Researcher: The target is a CspA family cold shock protein from Rhodobacterales. Its site mixes exposed aromatic rings with charged groups, so how does a binder cover the rings while satisfying their polar neighbours?

Target: MNKLATLSLAQPTSQKGMVKWFDSTRGFGFVVIDGVETDFLLHQNVLHGFGRTSIAEGSGVEFAYQSTDNGYKITELFSITPPQIDVSRAPEVEPDIVFEERVPARVKWFDPAKGYGFVNQFGSAEDIFVGIAILRKSMLGELQSGDALCIQIAETDGRKSVFSVHDWC

Starting minibinder, 86 residues: MKLVEVDDEEKGLRVQVYLFLNDDGEYLLYIRPLKYDEYYGTYQDAEPPIEKKLDIDQDEMDKVFNKIKKFLEENGIEGFIKEFNR

Backbone model:
């Protein structure tokens, strides 16, 4: 006759943090925990164990880690919460200028994990910021490097960003 | 893992510098240039990150990182980025 042993449940130590950034091209990034001064290495191999190849900046994560002589590294993910992209959240200031002219531009790069990228006007090397919130307002799909866009530019304190994206110039 | 973050508030520049051992067994110096975007009120990636593989041992991490921090302090963010983009 088997006696059922009273199990002492040792809960695995898990932590909750937020993805600070992840470089999908290089396959690593870092996670932060509020009030903890060090960052936790998140390698692509751990994402593969969870069934992913990338993770968005601002994602909530529940994870296990190990301390090494070289710092902390994540060993396992238990859950991923999508980042809150607050599309109702307006930019914190009104732009100084919104240029009414629609101008052609080309996507330099856009990183879906970061939720932003940069574009250049034709004939200019100046980087103009584009955020995912603008894409959602314009009902556009995912941007690819080299895509041609028609944009309106906003300028604040001498720095340019995409104000809006249009189907035509 | 070693980390330093430096702001130049006058120019709206920030750089984040990591030195860490990757899972592949390589020591990486990873440099994230950032720029403050007044429209969004946050620092955003300003240009592609810079990655350097360093041929160092664990015992050398503190010494190497202290030299990197001193170079950053002496040259400022723009000088630092220019040097490591060579």
């Amino acid at each position: 006759m088997n006696k059922l042993a009273t199990l002492s449940l040792a809960q695995p130590t898990s932590q909750k943090g937020m993805v600070k950034w992840f470089d999908s091209t290089r396959g690593f990034g870092f996670v932060v925990i509020d009030g903890v001064e060090t960052d936790f290495l998140l390698h692509q191999n751990v994402l593969h164990g969870f069934g992913r190849t990338s993770i968005a900046e601002g994602s909530g994560v529940e994870f296990a880690y190990q301390s090494t002589d070289n710092g902390y590294k994540i060993t396992e993910l238990f859950s991923i919460t999508p980042p809150q992209i607050d599309v109702s959240r307006a930019p914190e200031v009104e732009p100084d200028i919104v240029f009414e002219e629609r101008v052609p531009a080309r996507v330099k790069w856009f990183d879906p994990a970061k939720g932003y990228g940069f574009v250049n006007q034709f004939g200019s090397a100046e980087d103009i910021f584009v955020g995912i919130a603008i894409l959602r307002k314009s009902m556009l799909g995912e941007l690819q490097s080299g895509d041609a866009l028609c944009i309106q530019i906003a300028e604040t304190d001498g720095r340019k960003s995409v104000f809006s994206v249009h189907d035509w110039c | 893992m070693k980390l330093v973050e430096v702001d130049d508030e006058e120019k709206g520049l920030r750089v984040q510098v990591y030195l860490f051992l990757n899972d592949d067994g390589e020591y990486l110096l990873y440099i994230r240039p950032l720029k403050y975007d007044e429209y969004y009120g946050t620092y955003q990636d300003a240009e592609p990150p810079i990655e350097k593989k360093l041929d160092i041992d664990q015992d050398e991490m503190d010494k190497v990182f202290n030299k990197i921090k001193k170079f950053l302090e002496e040259n400022g963010i723009e000088g630092f980025i220019k040097e490591f983009n060579r």

Modeller: Each design is compared with the reference, the best design so far. All structures and binding outcomes here are computed rather than measured.

Researcher: Is the starting design a worse binder after D45L+Q58Y?

Modeller: No, it is predicted to bind better, and becomes the reference. In helix 1, Y58 keeps glutamine's packing against target D69 and N70 and adds a hydrogen bond to the D69 backbone. On strand 4, L45 gives up aspartate's contacts, including a salt bridge to target K114. Neither replacement can be credited alone.

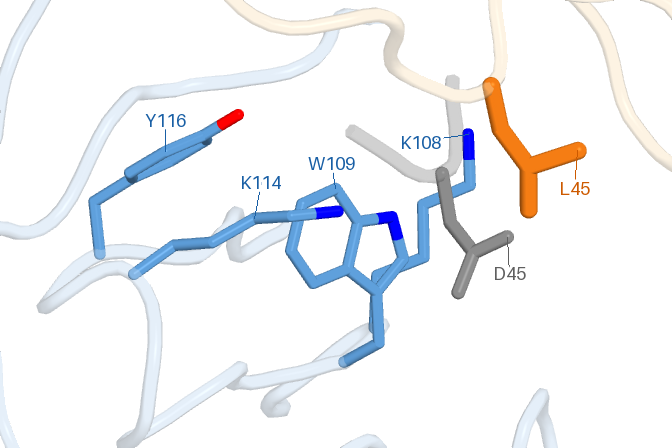
D45L, with the old side chain gray, the new one orange, and target K108, W109, K114 and Y116 blue. Here and below, any dashes link polar atoms that lie close in one sampled model; the description keeps to bonds found in a majority of the models.

Researcher: How would you classify the effect of F20M+L45R on affinity?

Modeller: Strongly detrimental, as modelled. On strand 2, F20 rests against target F28, F30 and L41, a patch that flexible methionine may cover poorly. But no reliable pose emerges, and arginine's share is unknown.

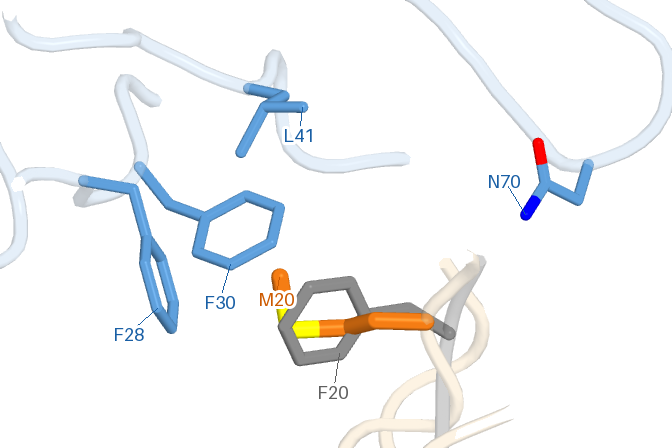
F20M beside target F28, F30, L41 and N70.

Researcher: With Y27L+Q44P, is binding tightened or loosened?

Modeller: Greatly loosened, the prediction suggests. On strand 3, L27 loses tyrosine's hydrogen bond and packing with target N70. Q44 lies against target W109, Y116 and F118, whereas P44 reaches only W109. Proline may also distort strand 4, and either replacement could be responsible.

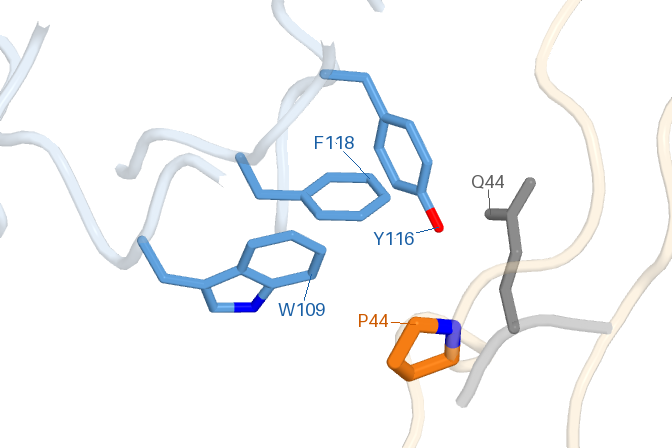
Q44P beside target W109, Y116 and F118.

Researcher: Does F20L make a worse binder than the reference?

Modeller: Yes, predicted binding is worse. Leucine still meets target F28 and F30 but misses L41. The pose shifts, and binder M1 leaves target F30, T38 and D39. A broad ring probably spans this hydrophobic patch better than an aliphatic side chain.

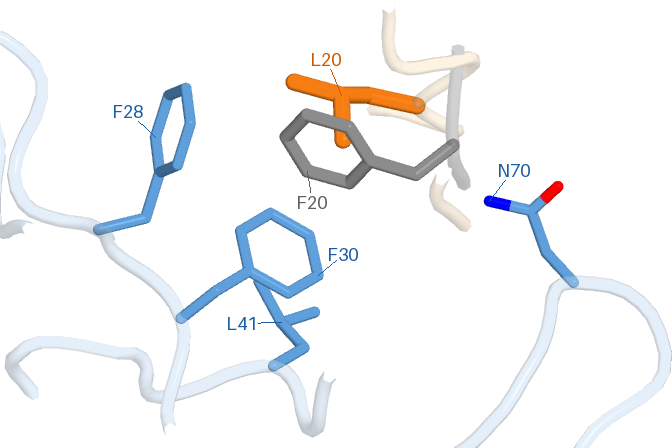
F20L beside target F28, F30, L41 and N70.

Researcher: Is Q16Y enhancing, neutral or detrimental?

Modeller: Enhancing in the prediction, so it joins the reference. On strand 2, glutamine only grazes target K20 and W21, while tyrosine packs against both, plausibly because its ring offers more surface to the lysine chain and indole. The pose also shifts, giving binder E5 a salt bridge with target K20, though near the like-charged D39.

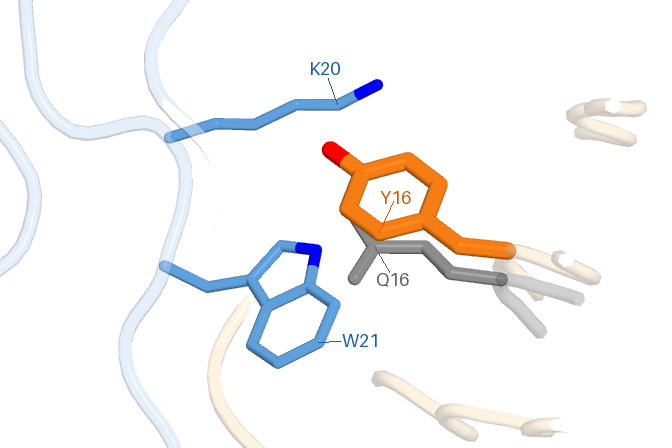
Q16Y beside target K20 and W21.

Researcher: Does Y18R+Y43W tighten or loosen binding?

Modeller: It is predicted to loosen it sharply, leaving no dependable pose. Y18, on strand 2, hydrogen bonds to target K20, W21 and D39 and packs against W21, F30 and D39. Arginine would replace that ring with a positive charge near target K20. Binder Y43 makes little contact, so I suspect Y18R, though this pair cannot establish it.

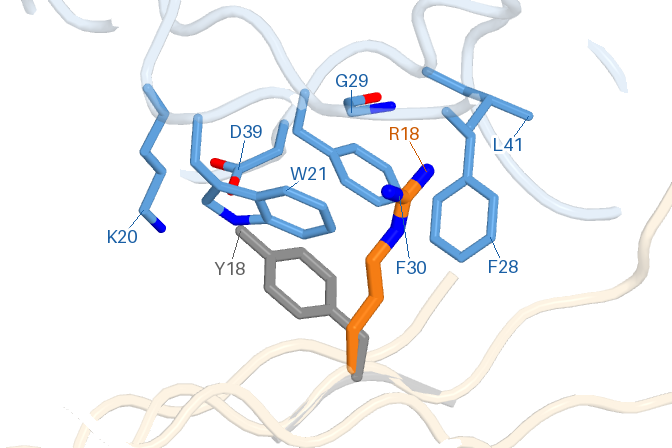
Y18R laid onto the earlier design's pose, near target K20, W21, F30 and D39.

Researcher: Is binding worse after L3Q+D23W?

Modeller: No, it is expected to be better, and both enter the reference. On strand 1, leucine hardly reaches the target, while Q3 hydrogen bonds to target D39 and the E37 backbone. In a loop, W23 trades aspartate's salt bridge with target K73 for packing across F28, L41 and H43, plus a hydrogen bond to H43. Both look useful, but the pose shifts and their contributions are not separated.

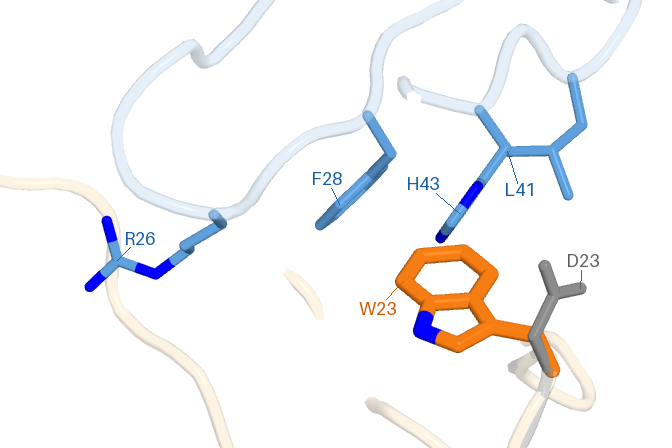
D23W, with the old binder laid onto the new pose, near target R26, F28, L41 and H43.

Researcher: How would you classify Y40Q+L45D?

Modeller: Highly detrimental to computed affinity. Loop residue Y40 covers target F129 and A133, and glutamine keeps only F129. In the current reference, L45 sits against target A113 and K114, with a backbone hydrogen bond to K114. Aspartate loses these contacts without recovering its original salt bridge, so a residue's role seems to depend on the surrounding design.

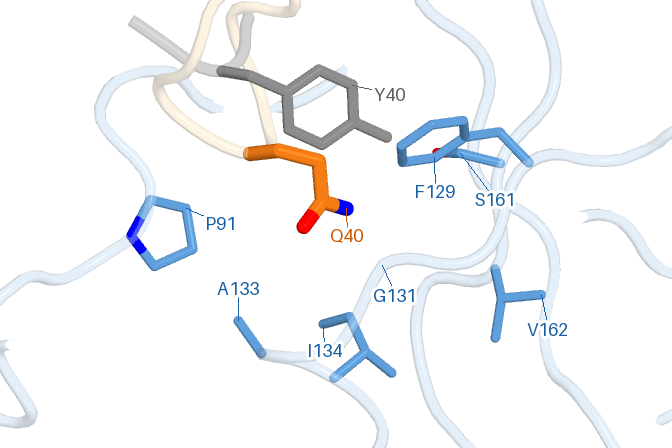
Y40Q beside target P91, F129, A133 and I134.

Researcher: With Q3L+Y18I, is binding tighter or looser?

Modeller: Much looser, by the prediction. L3 still touches target D39 and I18 touches target F30, but neither side chain can hydrogen bond, and position 18 loses target W21. Binder W23 also loses its bond to target H43. Hydrophobic contact alone appears insufficient along this polar edge.

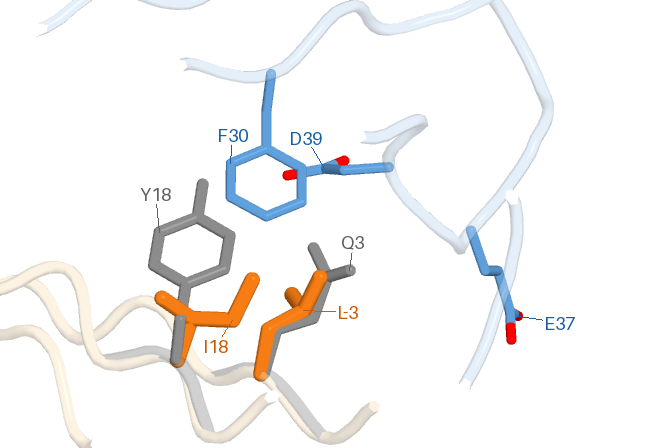
Q3L+Y18I, with the old binder laid onto the new pose, near target F30, E37 and D39.

Researcher: Is the binder worse with Y43W alone?

Modeller: No, predicted binding is about the same, and the reference stays. Neither ring at this strand 4 position holds a lasting target contact. That supports suspecting Y18R in the earlier pair, although the reference has since changed.

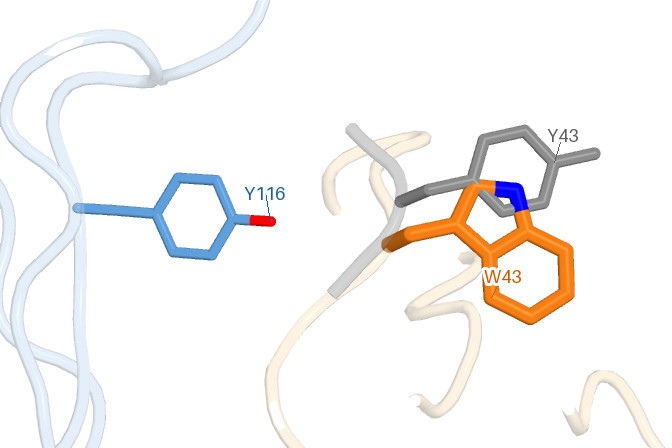
Y43W with target Y116.

Researcher: What is the effect of Y43W+E51S on affinity?

Modeller: Neutral, as computed, so neither is kept. W43 again has no stable contact. On strand 5, serine gives up glutamate's salt bridge to target R26 but packs against that arginine. The bridge seems dispensable, perhaps because water competes for both charges.

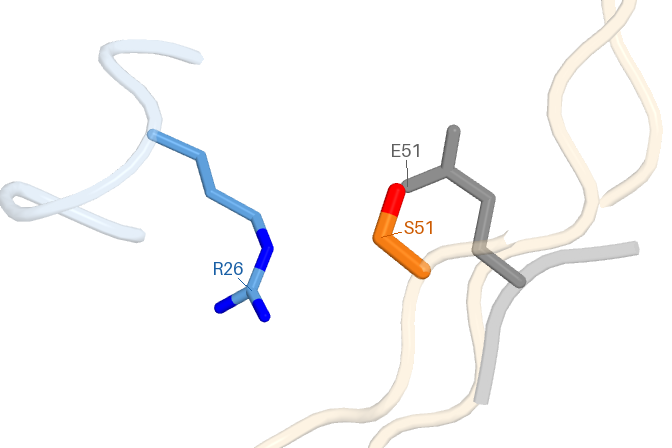
E51S beside target R26.

Researcher: Does R32K tighten or loosen binding?

Modeller: It loosens predicted binding. Both side chains reach from strand 3 to target W21, but only arginine hydrogen bonds to the target A113 backbone. The bond from binder W23 to target H43 also disappears. Since charge is preserved, arginine's reach and extra hydrogen bond donors probably matter.

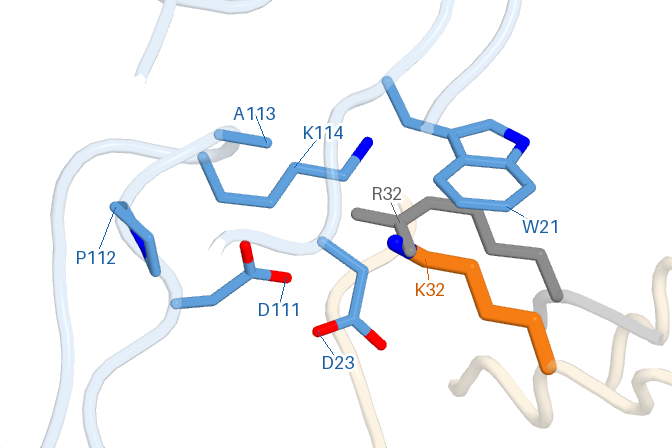
R32K beside target W21, D23, D111 and A113.

Researcher: Is the binder worse after Q3W+Y18W?

Modeller: Yes, it is modelled as binding far worse, with no trustworthy pose to show new contacts. Q3 and Y18 both hydrogen bond to target D39, and two bulky indoles may crowd that region and break the network. Their separate effects are unknown.

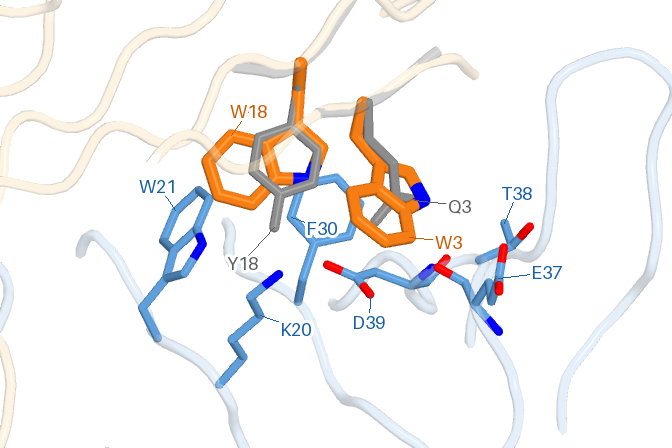
Q3W+Y18W laid onto the earlier design's pose, near target K20, W21, F30, E37 and D39.

Researcher: Is L45F enhancing, neutral or detrimental?

Modeller: Detrimental, in the prediction. Phenylalanine meets target W21 instead of A113 and K114, giving up the backbone bond to K114. Contacts appear elsewhere, but binder Q3 and W23 lose their hydrogen bonds to target E37 and H43, respectively. The larger ring may not fit where leucine sits.

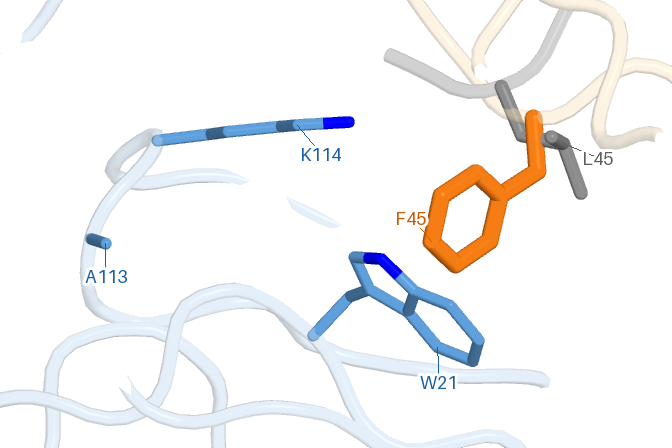
L45F beside target W21, A113 and K114.

Researcher: With W23Y+P49W, is binding tightened or loosened?

Modeller: Substantially loosened, as computed. Y23 still packs against target L41 and H43 but loses F28 and the hydrogen bond to H43. Loop residue W49 lies against target D23 and R26, without proline's backbone bond to R26. Either the smaller ring at 23 or the altered loop could explain the drop.

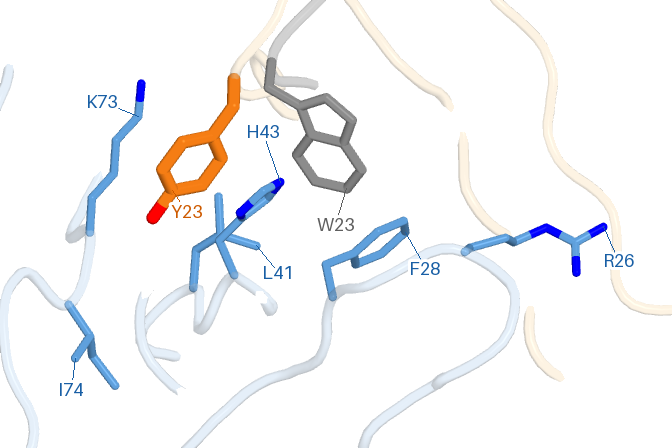
W23Y beside target F28, L41, H43 and K73.

Researcher: Which design is best overall?

Modeller: The one carrying L3Q+Q16Y+D23W+D45L+Q58Y. It is predicted to bind far better than the start, with a confidently modelled interface.

Final sequence: MKQVEVDDEEKGLRVYVYLFLNWDGEYLLYIRPLKYDEYYGTYQLAEPPIEKKLDIDYDEMDKVFNKIKKFLEENGIEGFIKEFNR

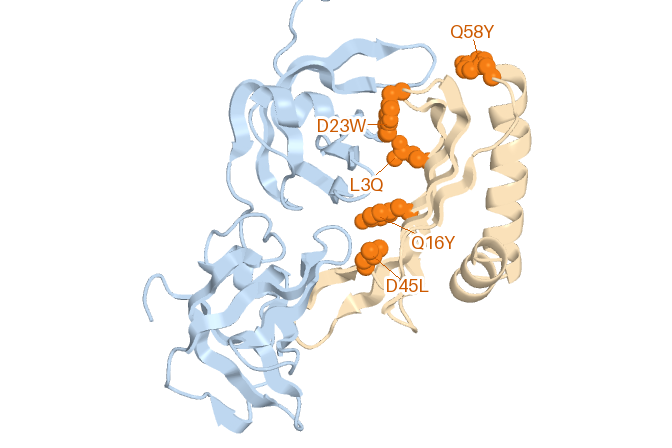
The final complex, with the target pale blue, the binder pale orange, and side chains that differ from the start as orange spheres.

Researcher: What does this target want from a binder?

Modeller: The predictions favor aromatic cover for the target's exposed rings: binder Y16 and Y18 against target W21, and binder F20 and W23 against target F28 and L41. Around that patch they favor well-placed hydrogen bonds, from binder Q3 and Y18 to target D39 and from binder R32 to the target A113 backbone. Binder L45 suits target A113 and K114, while binder Y40 and Y58 extend the interface, though neither tyrosine is tested alone. Binder positions 43 and 51 look tolerant.

The predictions argue against leucine at 20, lysine at 32 and phenylalanine at 45. Paired replacements also caution against losing tyrosine at 18, shrinking the ring at 23, or placing proline at 44 or a charge at 45. Here, fitted packing and hydrogen bond geometry appear to count for more than keeping every salt bridge.